# Substitutions in a minibinder against an IS200/IS605 family transposase

The target, a transposase from Bacteroidota: MKRNYIALHVHLIWTTKNKTPFLEAKYRYPLLEHIRETALLKGIKIRIVNGVEDHLHCLVSLHPTQSIADVMKSIKGESSRWINQQRWFGKDFEWQDGYGAISVSPQHFARTTQYIFNQEVHHASQNLEDELKIFEQFADEIE

The starting design, a 64-residue minibinder: MLKELNGVIEDLMDVFEAMLEMEKRAGGGIARKFHKAAEDLMPILNTLFEVLAELEKEEARRNQ

This is the structural model for those sequences.
């Protein structure tokens, strides 16, 4: 076998500081584009990134040399810096410390993509607390 | 077929995102048409996500 065959997918979630709903569509869509562009330049393979006013979801396929921590640091660090350069909010923007991460099996990749694609529809019928329960129920708290 | 459909879905997600980007740059009636094009892509993409999910299940059964 001359090449590695990798299917390591992770569903990531992170929120604005104090869940403040800063990310209205007019700010969120340029932000999502910036995240996709800068992740591509850094070799982070994003399948899809989407979200609503107070949190984002991202489905990534990890390269064997990437860690979840480095991916999150890169995305959150670059995006917060870029948002603050835009001066949209009249004050400094911050992400909440931390993130949720859950592995996605190959047979669940399409359903997770679909879930993230439809984020605005999901929030018409359910709230952030329900989404976070999945991470709280299945994830260990790690510093 | 699974890899081919995955590629088609990626291309359509790129088109969907492009329609939204063009909407932001356009004005008035043209912007509304780009928005309509993006909205029309949503049910198509959701159907293809369902097809891809079924193909994923079939692949998993063959590998058991």
């Amino acid at each position: 076998m001359k090449r590695n065959y990798i299917a390591l997918h992770v569903h990531l979630i992170w929120t604005t500081k104090n869940k403040t709903p800063f990310l209205e569509a007019k700010y969120r869509y340029p932000l999502l584009e910036h995240i996709r562009e800068t992740a591509l330049l850094k070799g982070i393979k994003i399948r899809i990134v989407n979200g609503v006013e107070d949190h984002l979801h991202c489905l990534v396929s990890l390269h064997p040399t990437q860690s979840i921590a480095d991916v999150m640091k890169s995305i959150k660090g670059e995006s917060s810096r870029w948002i603050n350069q835009q001066r949209w909010f009249g004050k400094d923007f911050e992400w909440q410390d931390g993130y949720g991460a859950i592995s996605v099996s190959p047979q669940h990749f399409a359903r997770t993509t679909q879930y993230i694609f439809n984020q605005e529809v999901h929030h018409a019928s359910q709230n952030l607390e329900d989404e976070l329960k999945i991470f709280e129920q299945f994830a260990d708290e790690i510093e | 077929m699974l890899k081919e459909l995955n590629g088609v879905i990626e291309d359509l997600m790129d088109v969907f995102e492009a329609m939204l980007e063009m909407e932001k740059r356009a004005g008035g009636g043209i912007a509304r048409k780009f928005h309509k094009a993006a909205e029309d892509l949503m049910p198509i993409l959701n159907t293809l996500f369902e097809v891809l999910a079924e193909l994923e299940k079939e692949e998993a059964r063959r590998n058991q």

The binder meets the target with two helices. Helix 1 forms salt bridges with the target's Arg36 and Arg47, while helix 2 runs from the target's Gln107, in a loop, along a helix bearing Ala110, Gln114, Phe117 and Asn118.

Every structure and every verdict on binding here is computed, not measured. Each variant is made from, and compared with, the best design so far, called the parent.

## F16V

Is F16V an upgrade? No, it is a large predicted downgrade. In the parent, Phe16 on helix 1 rests against the target's Phe117. With valine, the binder cannot be placed reliably on the target, perhaps because this short, branched side chain cannot reach the ring and is less suited to a helix.

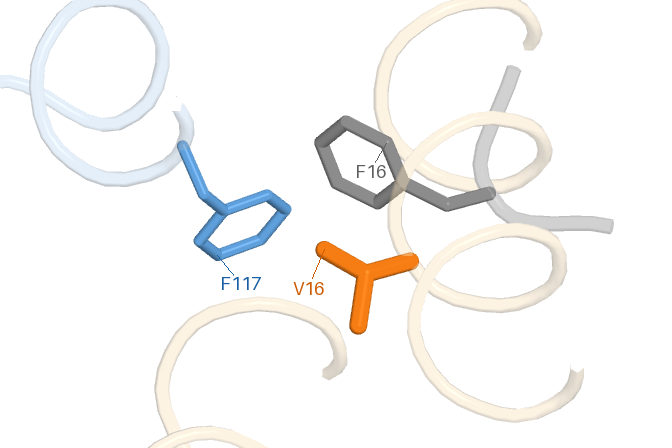
F16V beside the target's Phe117, with the old side chain in gray, the new one in orange and the target residue in blue. Only one of the repeated predictions is pictured each time, with dashes for its possible hydrogen bonds; the text counts only contacts that most of the models share.

## E56N

Does E56N undermine what the parent already does well? Yes, predicted binding suffers badly. Glu56 on binder helix 2 lies against the target's Gln107 and Ala110 and hydrogen-bonds to the Ala110 backbone. Asparagine is shorter and uncharged, so it may miss that bond, though the variant yields no dependable pose to check.

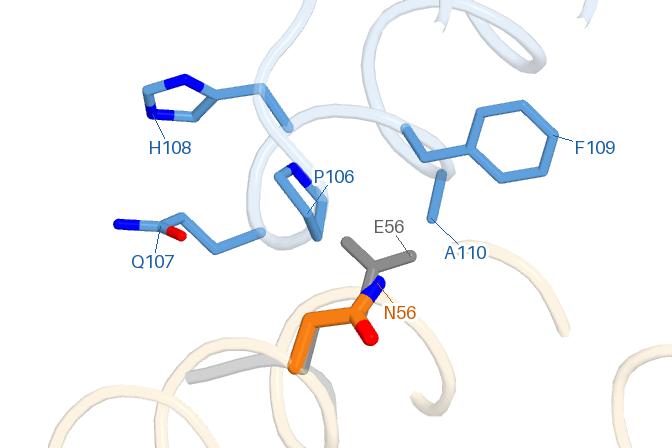
E56N laid onto the parent's pose, beside target residues Pro106 through Ala110.

## L20K

Does L20K reduce the binder's predicted affinity? No, it raises it, and this variant becomes the parent. Leu20 on binder helix 1 has no consistent partner, whereas lysine lies against the target's Tyr29. Lysine can rest its carbon chain on an aromatic ring while keeping its charged tip in water, which may explain the gain.

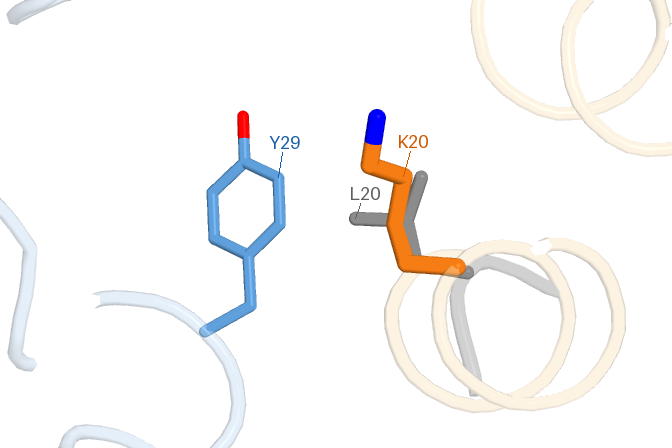
L20K beside the target's Tyr29.

## K24Q

Briefly, what does K24Q do to predicted binding? It improves it, and the substitution is kept. On binder helix 1, Lys24 touches the target's Pro30, while glutamine settles against Ala25, Lys26 and Tyr29. A neutral side chain is plausibly more comfortable beside the target's positive Lys26. Elsewhere, the binder's Met13 now meets the target's Thr113, and its Asn46 gains a hydrogen bond to the target's Gln114.

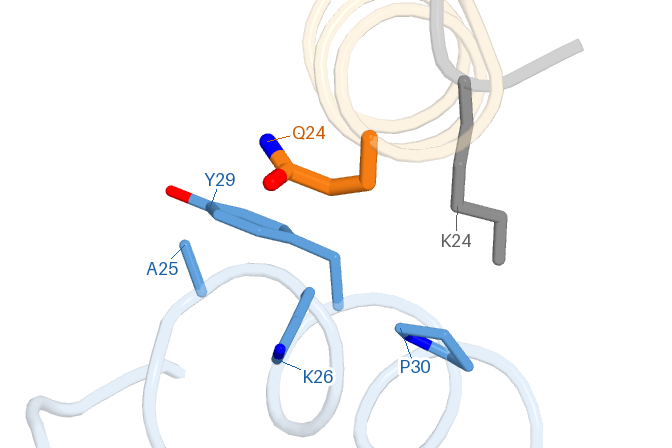
K24Q among the target's Ala25, Lys26, Tyr29 and Pro30.

## K20R

Is K20R an upgrade? No, the prediction is more of a sidegrade, so the binder keeps Lys20. Arginine preserves the contact with the target's Tyr29 and adds a hydrogen bond to Asn50 and a salt bridge with Glu120. These polar links may only repay the cost of shedding water and immobilizing a flexible side chain.

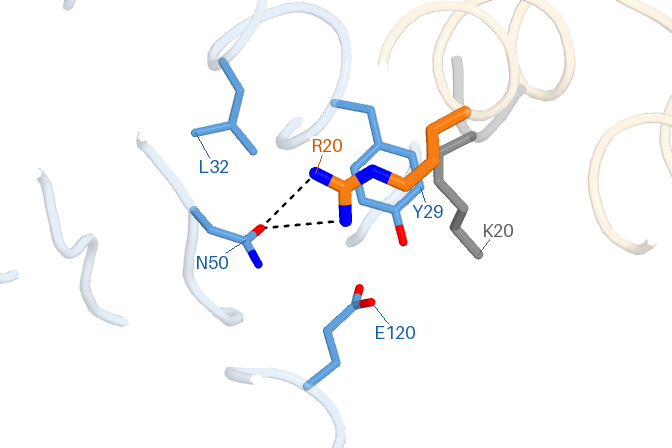
K20R with the target's Tyr29, Leu32, Asn50 and Glu120.

## N46I

Does N46I undermine the parent's modelled hold on the target? Yes, severely. Asn46 on binder helix 2 hydrogen-bonds to the target's Gln114 and Asn118. An isoleucine side chain can make neither bond, a likely reason that the variant finds no convincing position on the target.

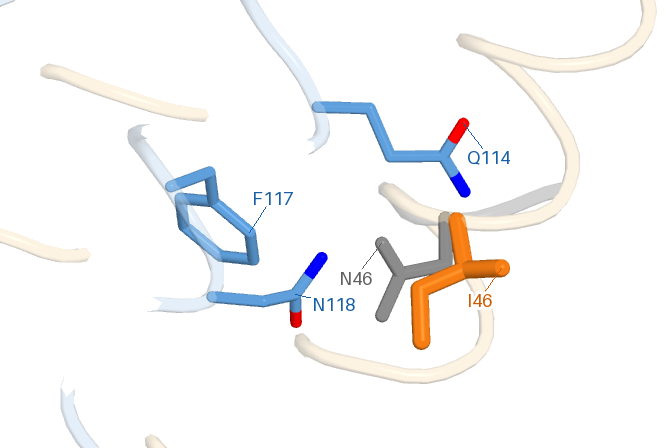
N46I laid onto the parent's pose, with the target's Gln114, Phe117 and Asn118.

## M42F

Does M42F reduce the expected affinity? Yes, it reduces it. Met42 on binder helix 2 leans on the target's Phe117, and phenylalanine keeps that contact while reaching Asn118 and Val121 too. The wider contact does not explain the loss, though a rigid ring may fit here less easily than a flexible chain.

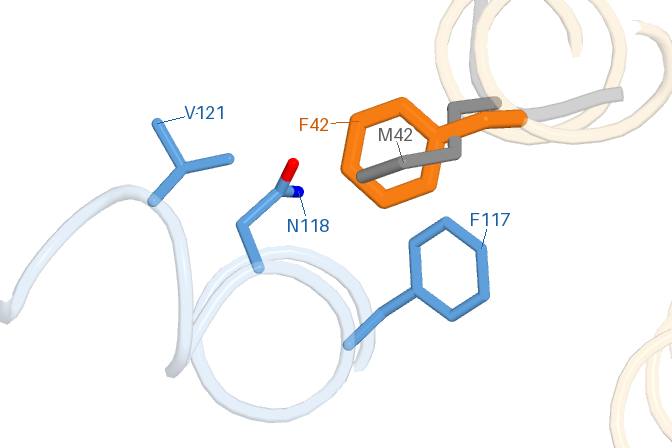
M42F with the target's Phe117, Asn118 and Val121.

## F16R, F49L and E50I

In short, how do F16R, F49L and E50I affect predicted binding? They impair it greatly. In the parent, Phe16 and Phe49 both press on the target's Phe117, and Phe49, on helix 2, also covers its Thr113 and Gln114. The binder's Glu50 only grazes that glutamine. The variant has no trustworthy pose, and losing both rings is a plausible cause, but the three substitutions cannot be judged separately.

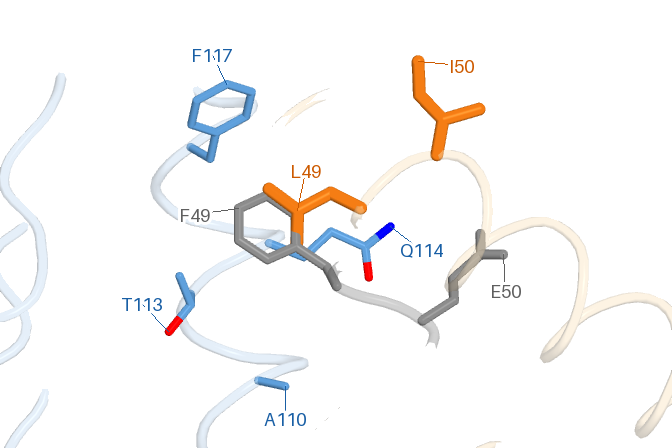
F49L and E50I with the target's Ala110, Thr113, Gln114 and Phe117.

## A60T

Is A60T an upgrade? No, it is a computed sidegrade, and the parent stands. Near the end of binder helix 2, alanine and threonine alike only brush the target's Gln107, suggesting that this position lies at the rim of the interface.

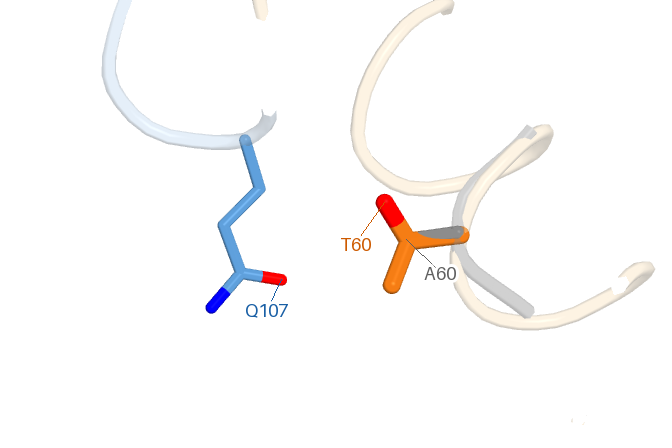
A60T beside the target's Gln107.

## A53W

Does A53W undermine what the parent does well? Yes, predicted binding falls sharply. Ala53 on binder helix 2 sits just within reach of the target's Ala110 and Arg111. Light contact need not mean spare room: tryptophan is probably too bulky for the gap, and no reliable complex emerges.

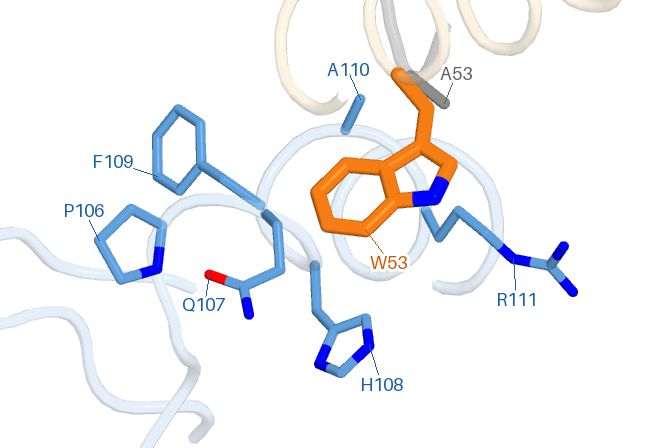
A53W laid onto the parent's pose, beside target residues Pro106 through Arg111.

## E10R, F49V and E50D

Do E10R, F49V and E50D reduce the predicted affinity? Yes, by a wide margin. Glu10 on binder helix 1 forms a salt bridge with the target's Arg47, so arginine there would bring like charges together. Valine removes the ring that covers the target's Thr113, Gln114 and Phe117, and aspartate shortens a side chain that scarcely reaches Gln114. The variant's placement is uncertain, as is each substitution's share of the loss.

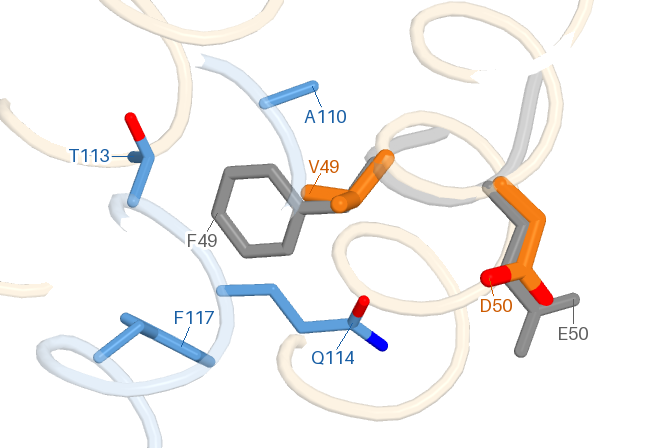
F49V and E50D laid onto the parent's pose, with the target's Ala110, Thr113, Gln114 and Phe117.

## L5I, Q24I and M42R

Briefly, what do L5I, Q24I and M42R do to predicted binding? They have little effect, and none is carried forward from this variant. Binder position 5 has no lasting target contact either way. Ile24 keeps the target's Lys26 and Tyr29 but loses Ala25, while Arg42 keeps the target's Phe117, adds Val121 and hydrogen-bonds to Asn118. The binder's Met13 shifts from the target's Arg47 to Phe117. These changes may be individually neutral or may cancel.

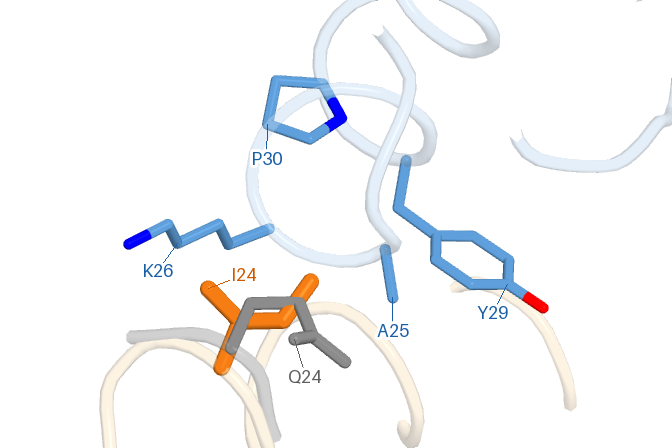
Q24I among the target's Ala25, Lys26, Tyr29 and Pro30.

## E17F

Is E17F an upgrade? Yes, it is a large predicted upgrade, and this variant becomes the parent. Glu17 on binder helix 1 lies against the target's Arg36 and forms a salt bridge with it. Phenylalanine gives up the bridge but still touches Arg36, and it reaches Tyr29 and Leu32 on the same target helix and Ile48 and Asn50 on a strand.

The ring appears to fill a partly hydrophobic hollow, where burying nonpolar surface is worth more than the charge pair. Nearby, the binder's Met13 and Glu21 gain contacts with the target's Ile48 and Tyr29, respectively.

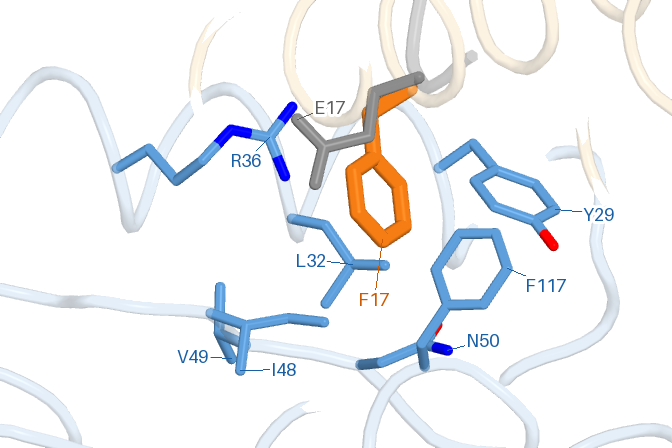
E17F with the target's Tyr29, Leu32, Arg36, Ile48, Val49, Asn50 and Phe117.

## K20Q, M42R and E50D

Do K20Q, M42R and E50D undermine the parent's predicted binding? No, the variant keeps pace, without replacing the parent. The binder's Gln20 stays against the target's Tyr29 and hydrogen-bonds to it and to Glu120. Where Met42 meets only the target's Phe117, arginine also engages Val121, Asn118 and Glu120. Binder position 50 goes from glancing contacts to a salt bridge with the target's Arg111.

Lost packing may offset these additions: the binder's Phe17 leaves the target's Tyr29 and Leu32, and its Met13 trades the target's Ile48 for Phe117.

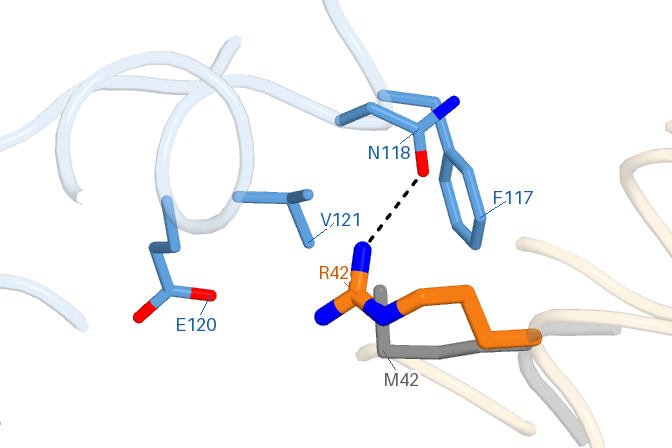
M42R in the triple variant, with the target's Phe117, Asn118, Glu120 and Val121.

## M42R

Does M42R alone reduce the predicted affinity? No, it leaves it about as is, and the parent stays. Arginine retains methionine's contact with the target's Phe117, touches Val121, hydrogen-bonds to Asn118 and forms a salt bridge with Glu120. The binder's Met13 also gains the target's Phe117, while its Glu21 loses the target's Pro30. Arginine's flexible stem seems to stand in for methionine, with little net benefit from its charged end.

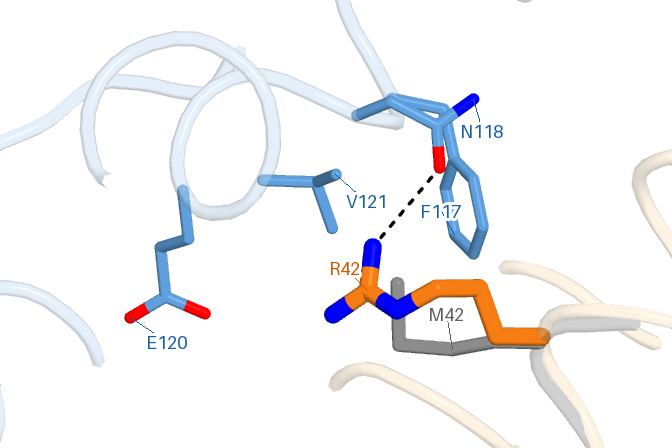
M42R with the target's Phe117, Asn118, Glu120 and Val121.

## F17Q

In short, how does F17Q affect predicted binding? It impairs it. Glutamine at binder position 17 keeps only the target's Arg36, giving up Tyr29, Leu32, Ile48 and Asn50. Among other shifts, the binder's Met13 loses the target's Ile48. This supports the idea that phenylalanine helps by filling the hollow, beyond simply removing a negative charge.

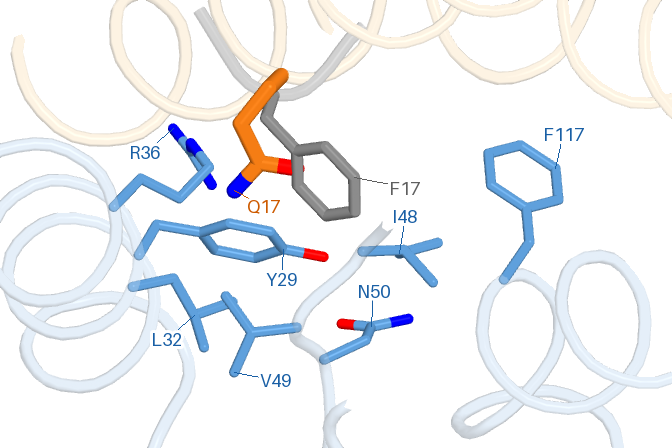
F17Q with the target's Tyr29, Leu32, Arg36, Ile48, Val49, Asn50 and Phe117.

## N6Q

Is N6Q an upgrade? No, it is a predicted sidegrade and is not kept. Asn6, early in binder helix 1, hydrogen-bonds to the target's Arg47, whereas the longer glutamine rests on Phe109. The binder's Met13 and Glu21 also pick up the target's Phe117 and Glu33, respectively. The new packing seems to be an even trade for the bond.

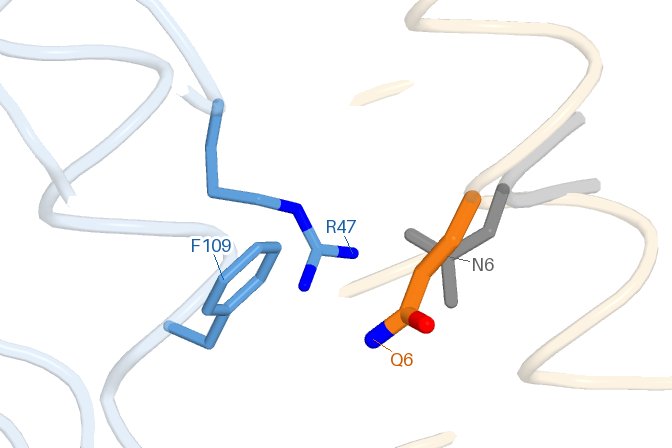
N6Q with the target's Arg47 and Phe109.

## F49I, L52E and E56L

Do F49I, L52E and E56L undermine what the parent does well? Yes, modelled binding weakens. On binder helix 2, Ile49 touches the target's Ala110 and Gln114 but lacks the ring's contacts with Thr113 and Phe117. Glu52 stays on the target's Ala110, like leucine, and adds a salt bridge with Arg47. Leu56 only skims the target and cannot make glutamate's bond to the Ala110 backbone.

Contacts shift elsewhere too. The losses at binder positions 49 and 56 plausibly outweigh the gains, although no substitution is isolated.

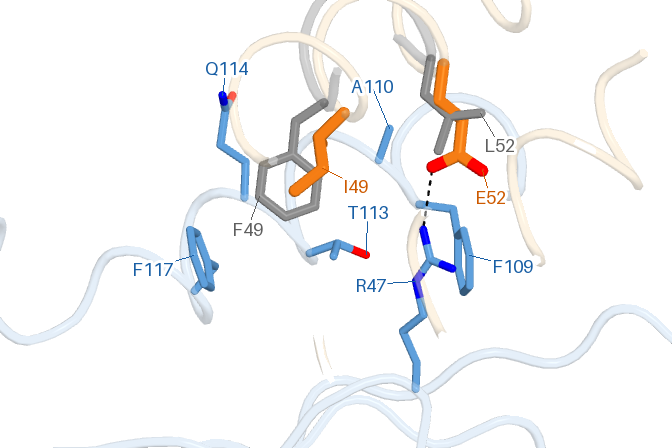
F49I and L52E with the target's Arg47, Phe109, Ala110, Thr113, Gln114 and Phe117.

## E21R, M42R and L52A

Do E21R, M42R and L52A reduce the predicted affinity? No, they raise it, and all three are kept. On binder helix 1, Glu21 touches the target's Tyr29 and Pro30, while arginine keeps Tyr29 and forms a salt bridge with Glu33. Arg42 holds the target's Phe117 and adds Val121 and a hydrogen bond to Asn118. Ala52 retains only a trace of leucine's contact with the target's Ala110.

Among other shifts, the binder's Asp14 pairs with the target's Arg36, which its Phe17 no longer touches, and its Glu10 loses the bridge to the target's Arg47. Since M42R alone changes little, the charge reversal near the target's Glu33 is an attractive explanation, but it cannot be separated from L52A or a combined effect.

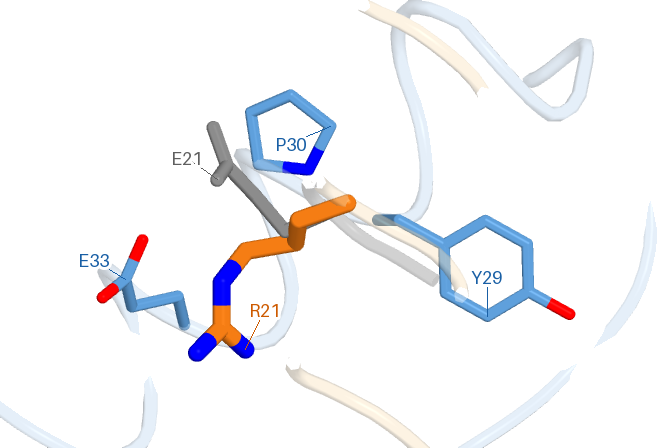
E21R with the target's Tyr29, Pro30 and Glu33.

## E17F, L20K, E21R, K24Q, M42R and L52A together

The best design overall carries these six substitutions. Its modelled interface is confident, and its predicted binding is far better than the starting design's.

Its sequence: MLKELNGVIEDLMDVFFAMKRMEQRAGGGIARKFHKAAEDLRPILNTLFEVAAELEKEEARRNQ

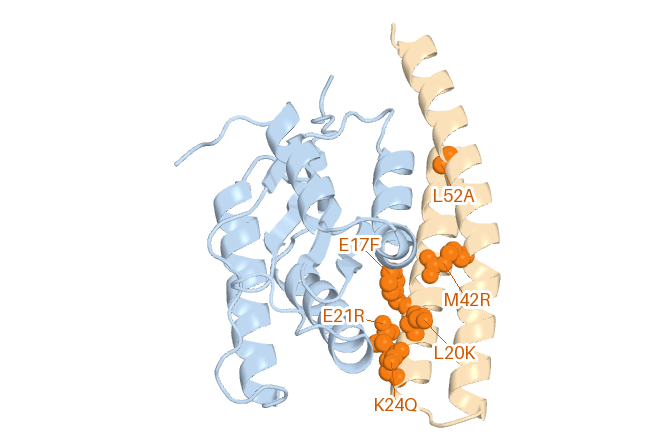
The whole final complex, with the target in pale blue, the binder in pale orange and the side chains that differ from the start as orange spheres.

## What this target wants from a binder

The predictions favor aromatic packing in two places. The binder's Phe17 sits among the target's Tyr29, Leu32, Ile48 and Asn50. The binder's Phe16 and Phe49, with Met13 and Leu45, gather around the target's Phe117, although Phe49 is only ever changed alongside other residues. Two polar anchors are also favored: the binder's Asn46 for the target's Gln114 and Asn118, and its Glu56 for the backbone of the target's Ala110.

Near the target's Tyr29, the predictions prefer a long side chain with a polar tip at binder position 20 and an uncharged one at 24. Arginine at 21, facing the target's Glu33, belongs to a favorable combination. Binder position 42 accepts flexible methionine or arginine, and positions 6 and 60 tolerate modest changes.

The predictions argue against shrinking the binder's interface rings, putting a polar side chain at 17, shortening Glu56, making Asn46 hydrophobic, or placing a bulky ring at 42 or 53. They also give little reason to add polar contacts for their own sake, since extra hydrogen bonds and salt bridges often leave computed binding where it is.